# Minibinder variants against an HNH endonuclease

Target, an HNH endonuclease: MKICKVCGKPYSEEHHIVFRSQQKALEHCQYNIIYLCSEHHRGDNSPHKSRQIDIRYKLQFQKKLFKLFTKEEYTEKEIKEILDISNAAVRRIVKTINRYVDKYKSEDVIRSCMGGRLY

Starting binder, 66 residues: MNRYEREVARLNAELNTIYGLMVAVADDGSGEGRRKRKLYFRMVEITEDQLEFAERDLAAYRRANQ

Folding the sequences together gives this model.
């Protein structure tokens, strides 16, 4: 049973920090998922109703990505392994990024993960 | 309130201020908006790292003073 990140209540729901509409490739990425009770997921002080709370979670996720992607560049396979995602998902992440000798720059990968922009 | 609790509170207040600054420029598409978001993100990174250490220190203090 997953407990709410905010209050510790049981029966939490999955919240996608970067929304599926913003980057579908991270739908099943563990780092992009937090668990929130119904109050903190959909209530007045939730990421769906408070821009500040939404941005707070996005900044925390962006910080995590910079800690995961410390090298200058990564292969598609390395990106897949770091994010623990499917082949189809990593192809979606890199399809909009400039490729340099079979590698992708870390900041470009992070920007794609964040839905095309850095926060 | 002990000094460890005061430090955690100070850092949380600092973070809340930075988050407010980020919200104010979140949808600013200009070069100035992008520069500010980059600056504020760097400030969040530093302050959250400091908060992590402050929370560990507070936890250690509480264990030692049970």
């Amino acid at each position: 049973m997953k407990i709410c990140k905010v209050c510790g209540k049981p029966y939490s729901e999955e919240h996608h920090i970067v929304f599926r509409s913003q980057q579908k490739a991270l739908e099943h990425c563990q780092y992009n998922i937090i668990y929130l009770c119904s109050e903190h997921h959909r209530g007045d002080n939730s990421p769906h109703k408070s821009r500040q709370i939404d941005i707070r979670y996005k900044l925390q996720f962006q910080k995590k990505l910079f800690k995961l992607f410390t090298k200058e560049e990564y292969t598609e396979k390395e990106i897949k392994e770091i994010l623990d995602i499917s082949n189809a998902a990593v192809r979606r992440i890199v399809k909009t990024i400039n490729r340099y000798v079979d590698k992708y720059k870390s900041e470009d990968v992070i920007r794609s993960c964040m839905g095309g922009r850095l926060y | 309130m002990n000094r460890y609790e005061r430090e955690v509170a100070r850092l949380n207040a600092e973070l809340n201020t930075i988050y407010g600054l980020m919200v104010a420029v979140a949808d600013d598409g200009s070069g100035e908006g992008r520069r500010k978001r980059k600056l504020y993100f760097r400030m969040v990174e530093i302050t959250e790292d400091q908060l992590e250490f402050a929370e560990r220190d507070l936890a250690a203090y509480r264990r030692a003073n049970q």

The target site is mostly helical. Its hydrophobic Ile55, Leu59, Phe66 and Tyr119 lie among the positively charged Arg51, Arg56, Lys63, Lys67 and Arg117, and the binder meets them with two helices and a loop. All structures are computed, and each outcome is inferred from the modelled interface rather than measured. Substitutions are always in the binder, and the incumbent is the best design so far.

## Trial 1: Glu48 to Trp

Glu48, on helix 2, rests against target Lys63 and forms a salt bridge with it. The substitution brings a large predicted loss. The variant has no reliable pose; lost charge and added bulk may both contribute.

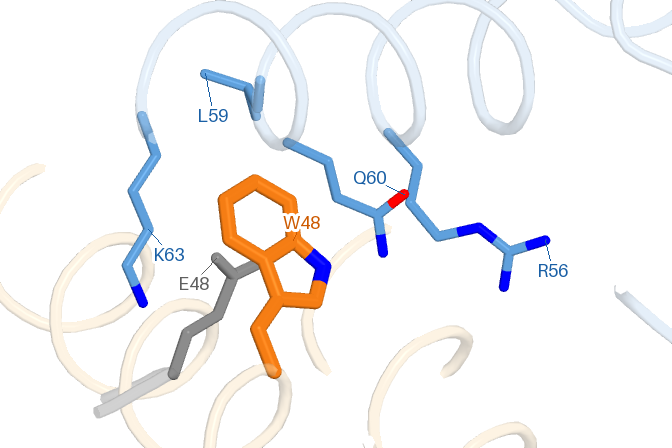
Glu48 to Trp near target Gln60 and Lys63, with the old side chain gray, the new one orange and target residues blue. Only one of the repeated predictions is pictured each time, with dashes for its possible hydrogen bonds; some don't hold up in repeat predictions, and the text doesn't count them.

## Trial 2: Asn16 to Ser

Asn16, on helix 1, hydrogen bonds to target Arg56. Serine gives a predicted loss. The binder's placement becomes uncertain, perhaps because the shorter side chain cannot reach the arginine.

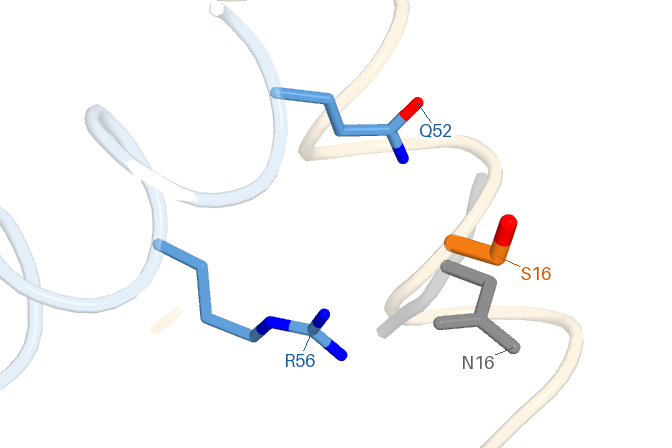
Asn16 to Ser beside target Gln52 and Arg56.

## Trial 3: Arg37 to Lys

Arg37, on helix 2, lies against target Tyr119, near the like charge of target Arg117. The result is a predicted loss, with no dependable pose. Since lysine keeps the charge, arginine's flat guanidinium group may be what matters.

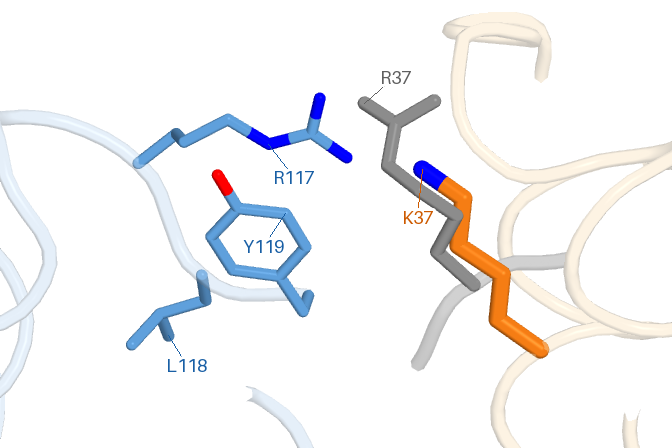
Arg37 to Lys near target Arg117 and Tyr119.

## Trial 4: Met22 to Glu, Phe41 to Trp, Glu45 to Asp

Met22, on helix 1, contacts target Ile55, Leu59 and Tyr119. On helix 2, Phe41 nestles among target Leu59, Gln62, Lys63 and Phe66, and Glu45 touches that lysine. Together the substitutions yield a predicted loss and an unsettled pose. A charge against hydrophobic residues could be costly, but no substitution is isolated.

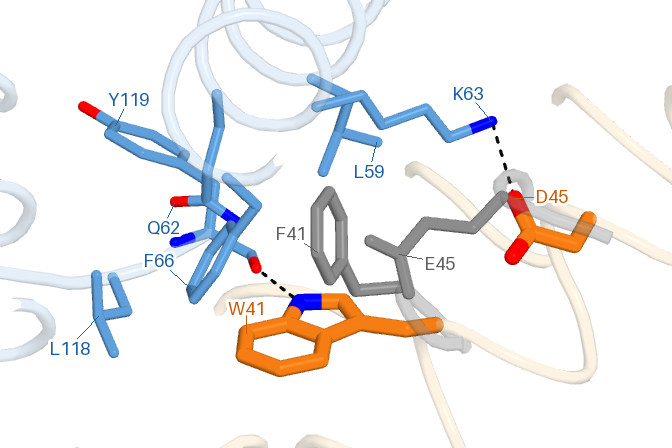
Phe41 to Trp and Glu45 to Asp near target Leu59, Lys63 and Phe66.

## Trial 5: Val23 to Leu, Phe41 to Tyr, Glu48 to Gly

Val23, on helix 1, touches target Arg51, Gln52 and Ile55. Phe41 covers the patch around target Phe66, and Glu48 pairs with target Lys63. A large predicted loss follows, without a trustworthy pose. Glycine removes a charge and tends to loosen helices, though the other changes may share responsibility.

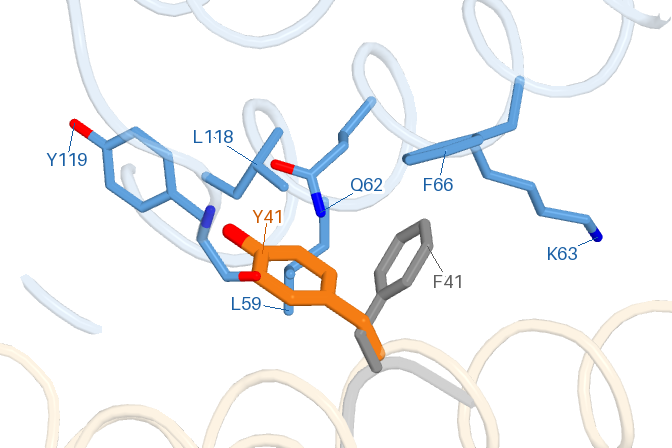
Phe41 to Tyr, overlaid on the incumbent's pose, near target Leu59 and Phe66.

## Trial 6: Glu48 to Asp

Glu48 both packs against and pairs with target Lys63. Shortening it by one methylene produces a large predicted gain, and the variant becomes the incumbent. Asp48 keeps the salt bridge, while binder positions 45 and 48 stop packing on the lysine. The shorter acid may hold its charge in a better position, but the contacts do not explain so large an effect.

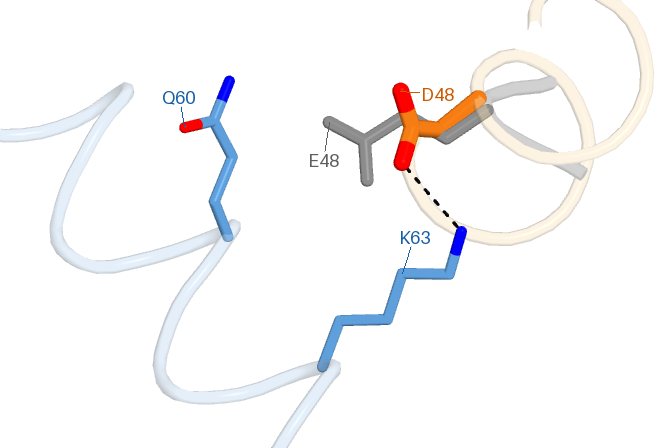
Glu48 to Asp beside target Gln60 and Lys63.

## Trial 7: Met22 to Phe, Phe41 to Ile, Glu45 to Gln

Met22 and Phe41 both contact target Leu59, while Glu45 now only grazes target Lys63 and Phe66. The combination is a large predicted loss and cannot be placed reliably. Removing the ring at 41 is one possible cause among the three changes.

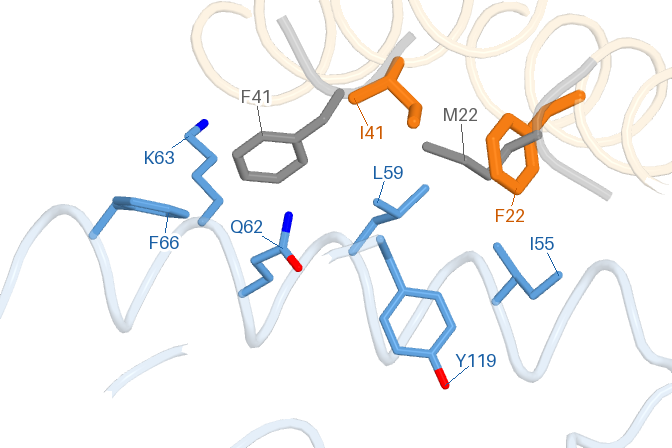
Phe41 to Ile and Met22 to Phe near target Ile55, Leu59 and Phe66.

## Trial 8: Phe41 to Leu

The Phe41 ring spans target Leu59, Gln62, Lys63 and Phe66. Leucine causes a large predicted loss, leaving the pose in doubt. Hydrophobicity alone appears insufficient, and the patch may need a broad, flat partner.

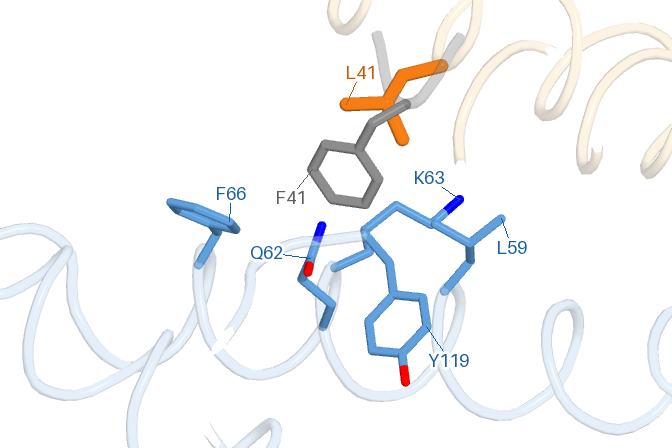
Phe41 to Leu among target Leu59, Gln62, Lys63 and Phe66.

## Trial 9: Gly20 to Thr, Val23 to Glu, Arg37 to Val

Gly20, on helix 1, brushes target Gln52. Val23 meets target Arg51, Gln52 and Ile55, and Arg37 leans on target Tyr119. The outcome is a large predicted loss with no settled pose. Losing Arg37 may contribute, as trial 3 suggests, but the effects cannot be separated.

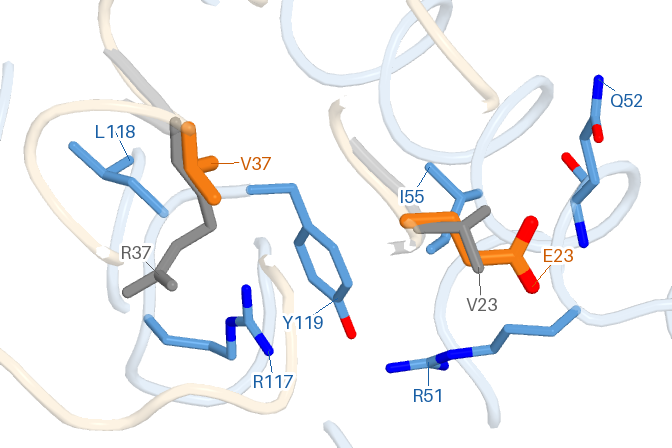
Val23 to Glu and Arg37 to Val, overlaid on the incumbent's pose, near target Ile55 and Tyr119.

## Trial 10: Asp49 to Tyr

Asp49, on helix 2, forms salt bridges with target Lys63 and Lys67. Replacing it brings a large predicted loss. Tyr49 finds no lasting contact, so two charge pairs are apparently given up for nothing in return.

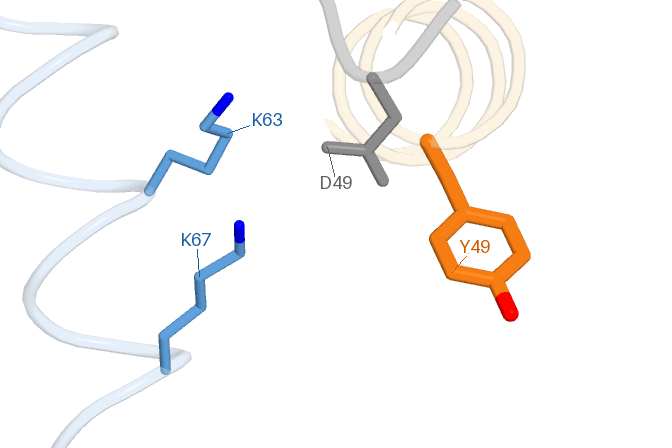
Asp49 to Tyr near target Lys63 and Lys67.

## Trial 11: Val44 to Ile

Val44, on helix 2, makes glancing contact with target Leu59. The prediction is essentially unchanged, and the incumbent stays. Ile44 is just as marginal, so the extra carbon seems to add little. Elsewhere, binder Asn16 and Tyr19 lose contacts with target Gln52, and binder Val23 with target Arg51, at no evident cost.

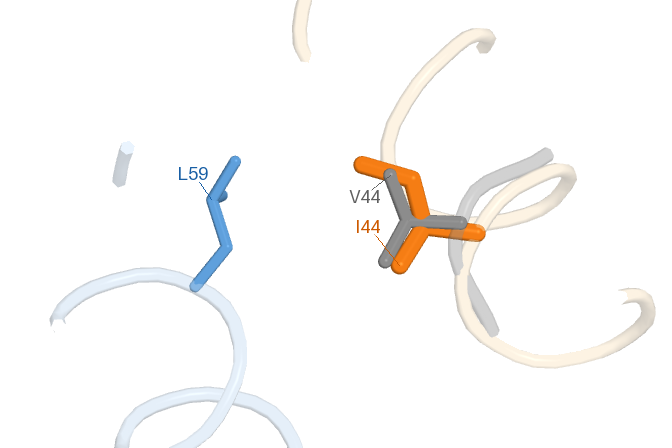
Val44 to Ile beside target Leu59.

## Trial 12: Phe41 to Tyr

Phe41, seated against target Leu59 and Phe66, receives a hydroxyl. This gives a large predicted loss and an unreliable pose. Taken with leucine's result, it suggests that the patch prefers a ring without added polarity or length.

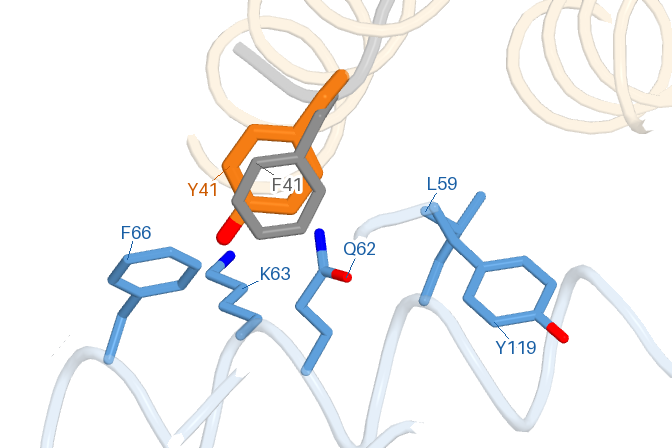
Phe41 to Tyr among target Leu59, Gln62, Lys63 and Phe66.

## Trial 13: Arg37 to Tyr

Arg37 touches target Tyr119 and sits close to target Arg117. A large predicted loss results, and the placement is uncertain. Any relief of charge repulsion seems outweighed by something specific to arginine, perhaps its reach or hydrogen bonding.

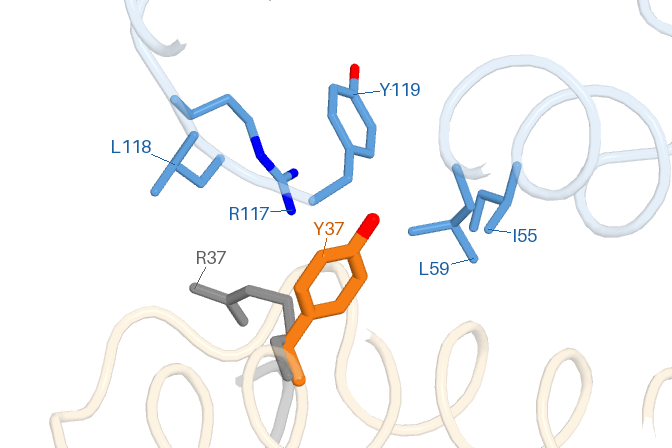
Arg37 to Tyr, overlaid on the incumbent's pose, near target Arg117 and Tyr119.

## Trial 14: Asp49 to His

Asp49 bridges target Lys63 and Lys67. Histidine leads to a large predicted loss, with no credible pose. Like tyrosine, it is bulkier and lacks the negative charge that these lysines probably favor.

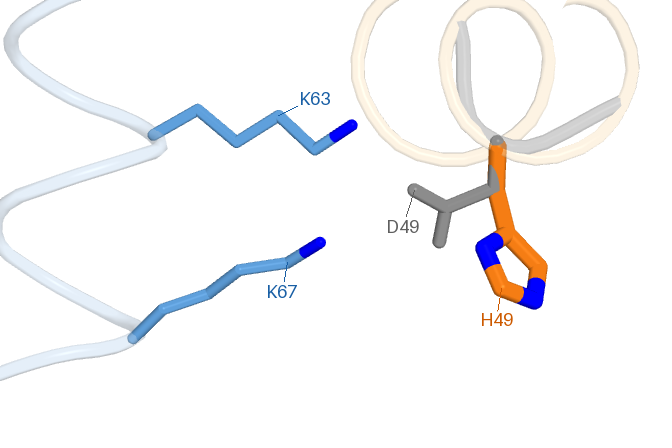
Asp49 to His, overlaid on the incumbent's pose, near target Lys63 and Lys67.

## Trial 15: Tyr19 to Ala

Tyr19, on helix 1, lies across target Gln52, Arg56 and Leu59. Alanine delivers a large predicted gain and joins Asp48 in the incumbent.

Ala19 contacts target Gln52, Ile55 and Arg56. That arginine also gains hydrogen bonds with binder Asn12 and packing from binder Leu15. In exchange, binder Val23, Ala26 and Asp27 lose their respective contacts with target Gln52, Arg117 and Arg51. The small side chain probably lets helix 1 settle closer around target Arg56.

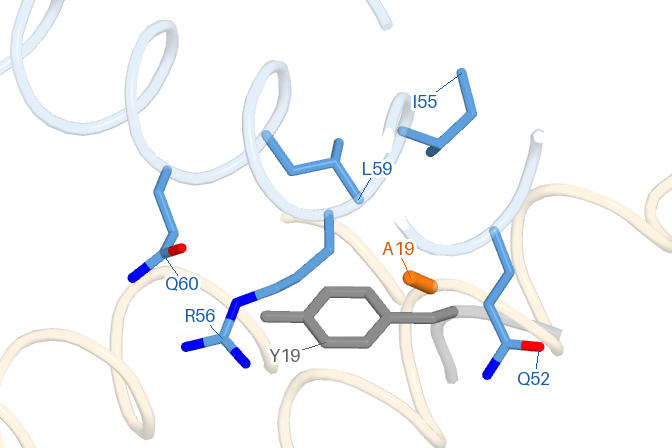
Tyr19 to Ala near target Gln52, Ile55, Arg56 and Leu59.

## Trial 16: Met22 to Trp, Val23 to Trp, Phe53 to Gln

Met22 touches target Ile55, Leu59 and Tyr119, and Val23 touches target Arg51 and Ile55. Phe53, on helix 2, has no consistent target partner. The trio gives a predicted gain, and all three substitutions are carried forward.

Both tryptophans keep the old contacts, with Trp22 adding target Arg117 and Trp23 adding target Gln52, which binder Ala19 releases. Binder Ala26 recovers its backbone hydrogen bond to target Arg117, and binder Phe41 gains packing on target Leu59. The broad rings plausibly cover more of the site, although no single substitution can be credited.

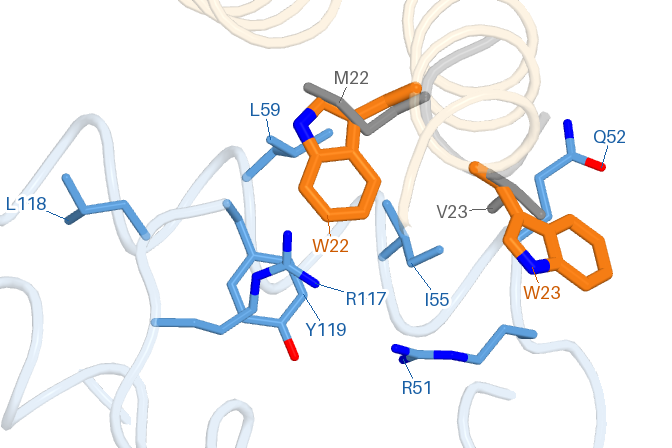
Met22 to Trp and Val23 to Trp near target Arg51, Ile55, Arg117 and Tyr119.

## Trial 17: Leu15 to Gly, Asn16 to Asp, Asp48 to Ile

Leu15, on helix 1, rests on target Arg56 and Gln60, and Asn16 hydrogen bonds with target Gln52 and Arg56. Asp48 now hydrogen bonds to target Gln60 as well as pairing with target Lys63. The set produces a large predicted loss.

Asp16 forms a salt bridge with target Arg56, but Gly15 scarcely reaches that residue, and Ile48 retains only packing. Binder Asn12 loses its backbone hydrogen bond to target Arg56, Trp23 its packing on target Gln52, and Asp49 its bridge to target Lys67. These combined losses likely outweigh the new charge pair.

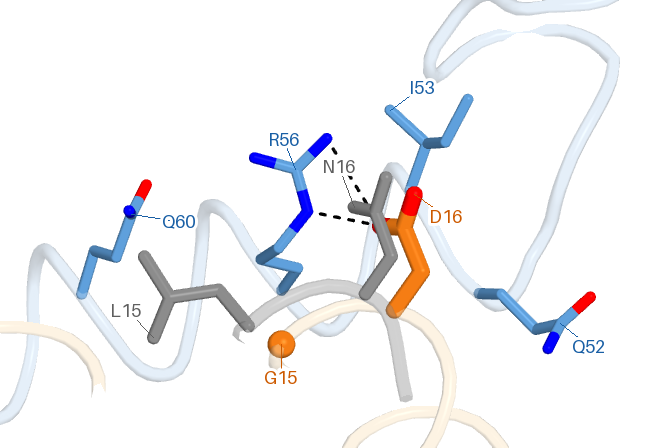
Asn16 to Asp and Leu15 to Gly near target Gln52, Arg56 and Gln60.

## The final design

The best design comes from trial 16: MNRYEREVARLNAELNTIAGLWWAVADDGSGEGRRKRKLYFRMVEITDDQLEQAERDLAAYRRANQ

It carries Tyr19 to Ala, Met22 to Trp, Val23 to Trp, Glu48 to Asp and Phe53 to Gln, for a large predicted gain over the start and a confidently modelled interface.

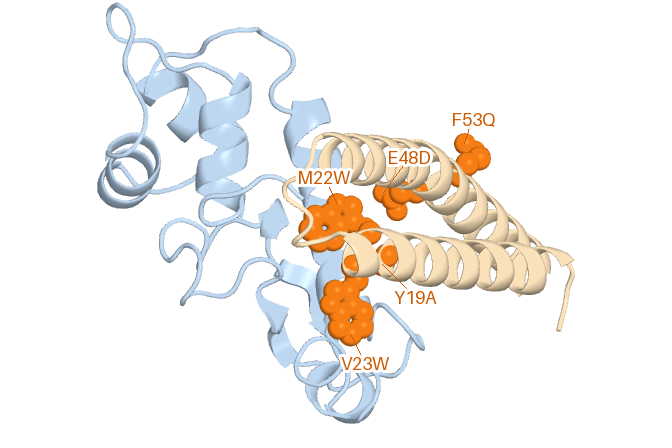
The final complex, with the target pale blue, the binder pale orange and side chains that differ from the start as orange spheres.

## What this target wants from a binder

On helix 2, the predictions favor short acids at 48 and 49, facing target Lys63 and Lys67. Binder Glu52 and Glu55 add modelled salt bridges to target Lys63 and Lys5, though neither is varied. Phenylalanine is preferred at 41, against target Leu59 and Phe66. So is arginine at 37, although its contacts do not explain why.

On helix 1, they favor a small residue at 19, with Asn12, Leu15 and Asn16 gathered around target Arg56. Tryptophans at 22 and 23 cover target Ile55 and its neighbours, but are supported only as a set with binder Gln53.

The predictions argue against removing the charge at 48 or 49 and against tyrosine's bulk at 19. Even mild-looking substitutions are disfavored at key positions: serine at 16, lysine at 37, and leucine or tyrosine at 41.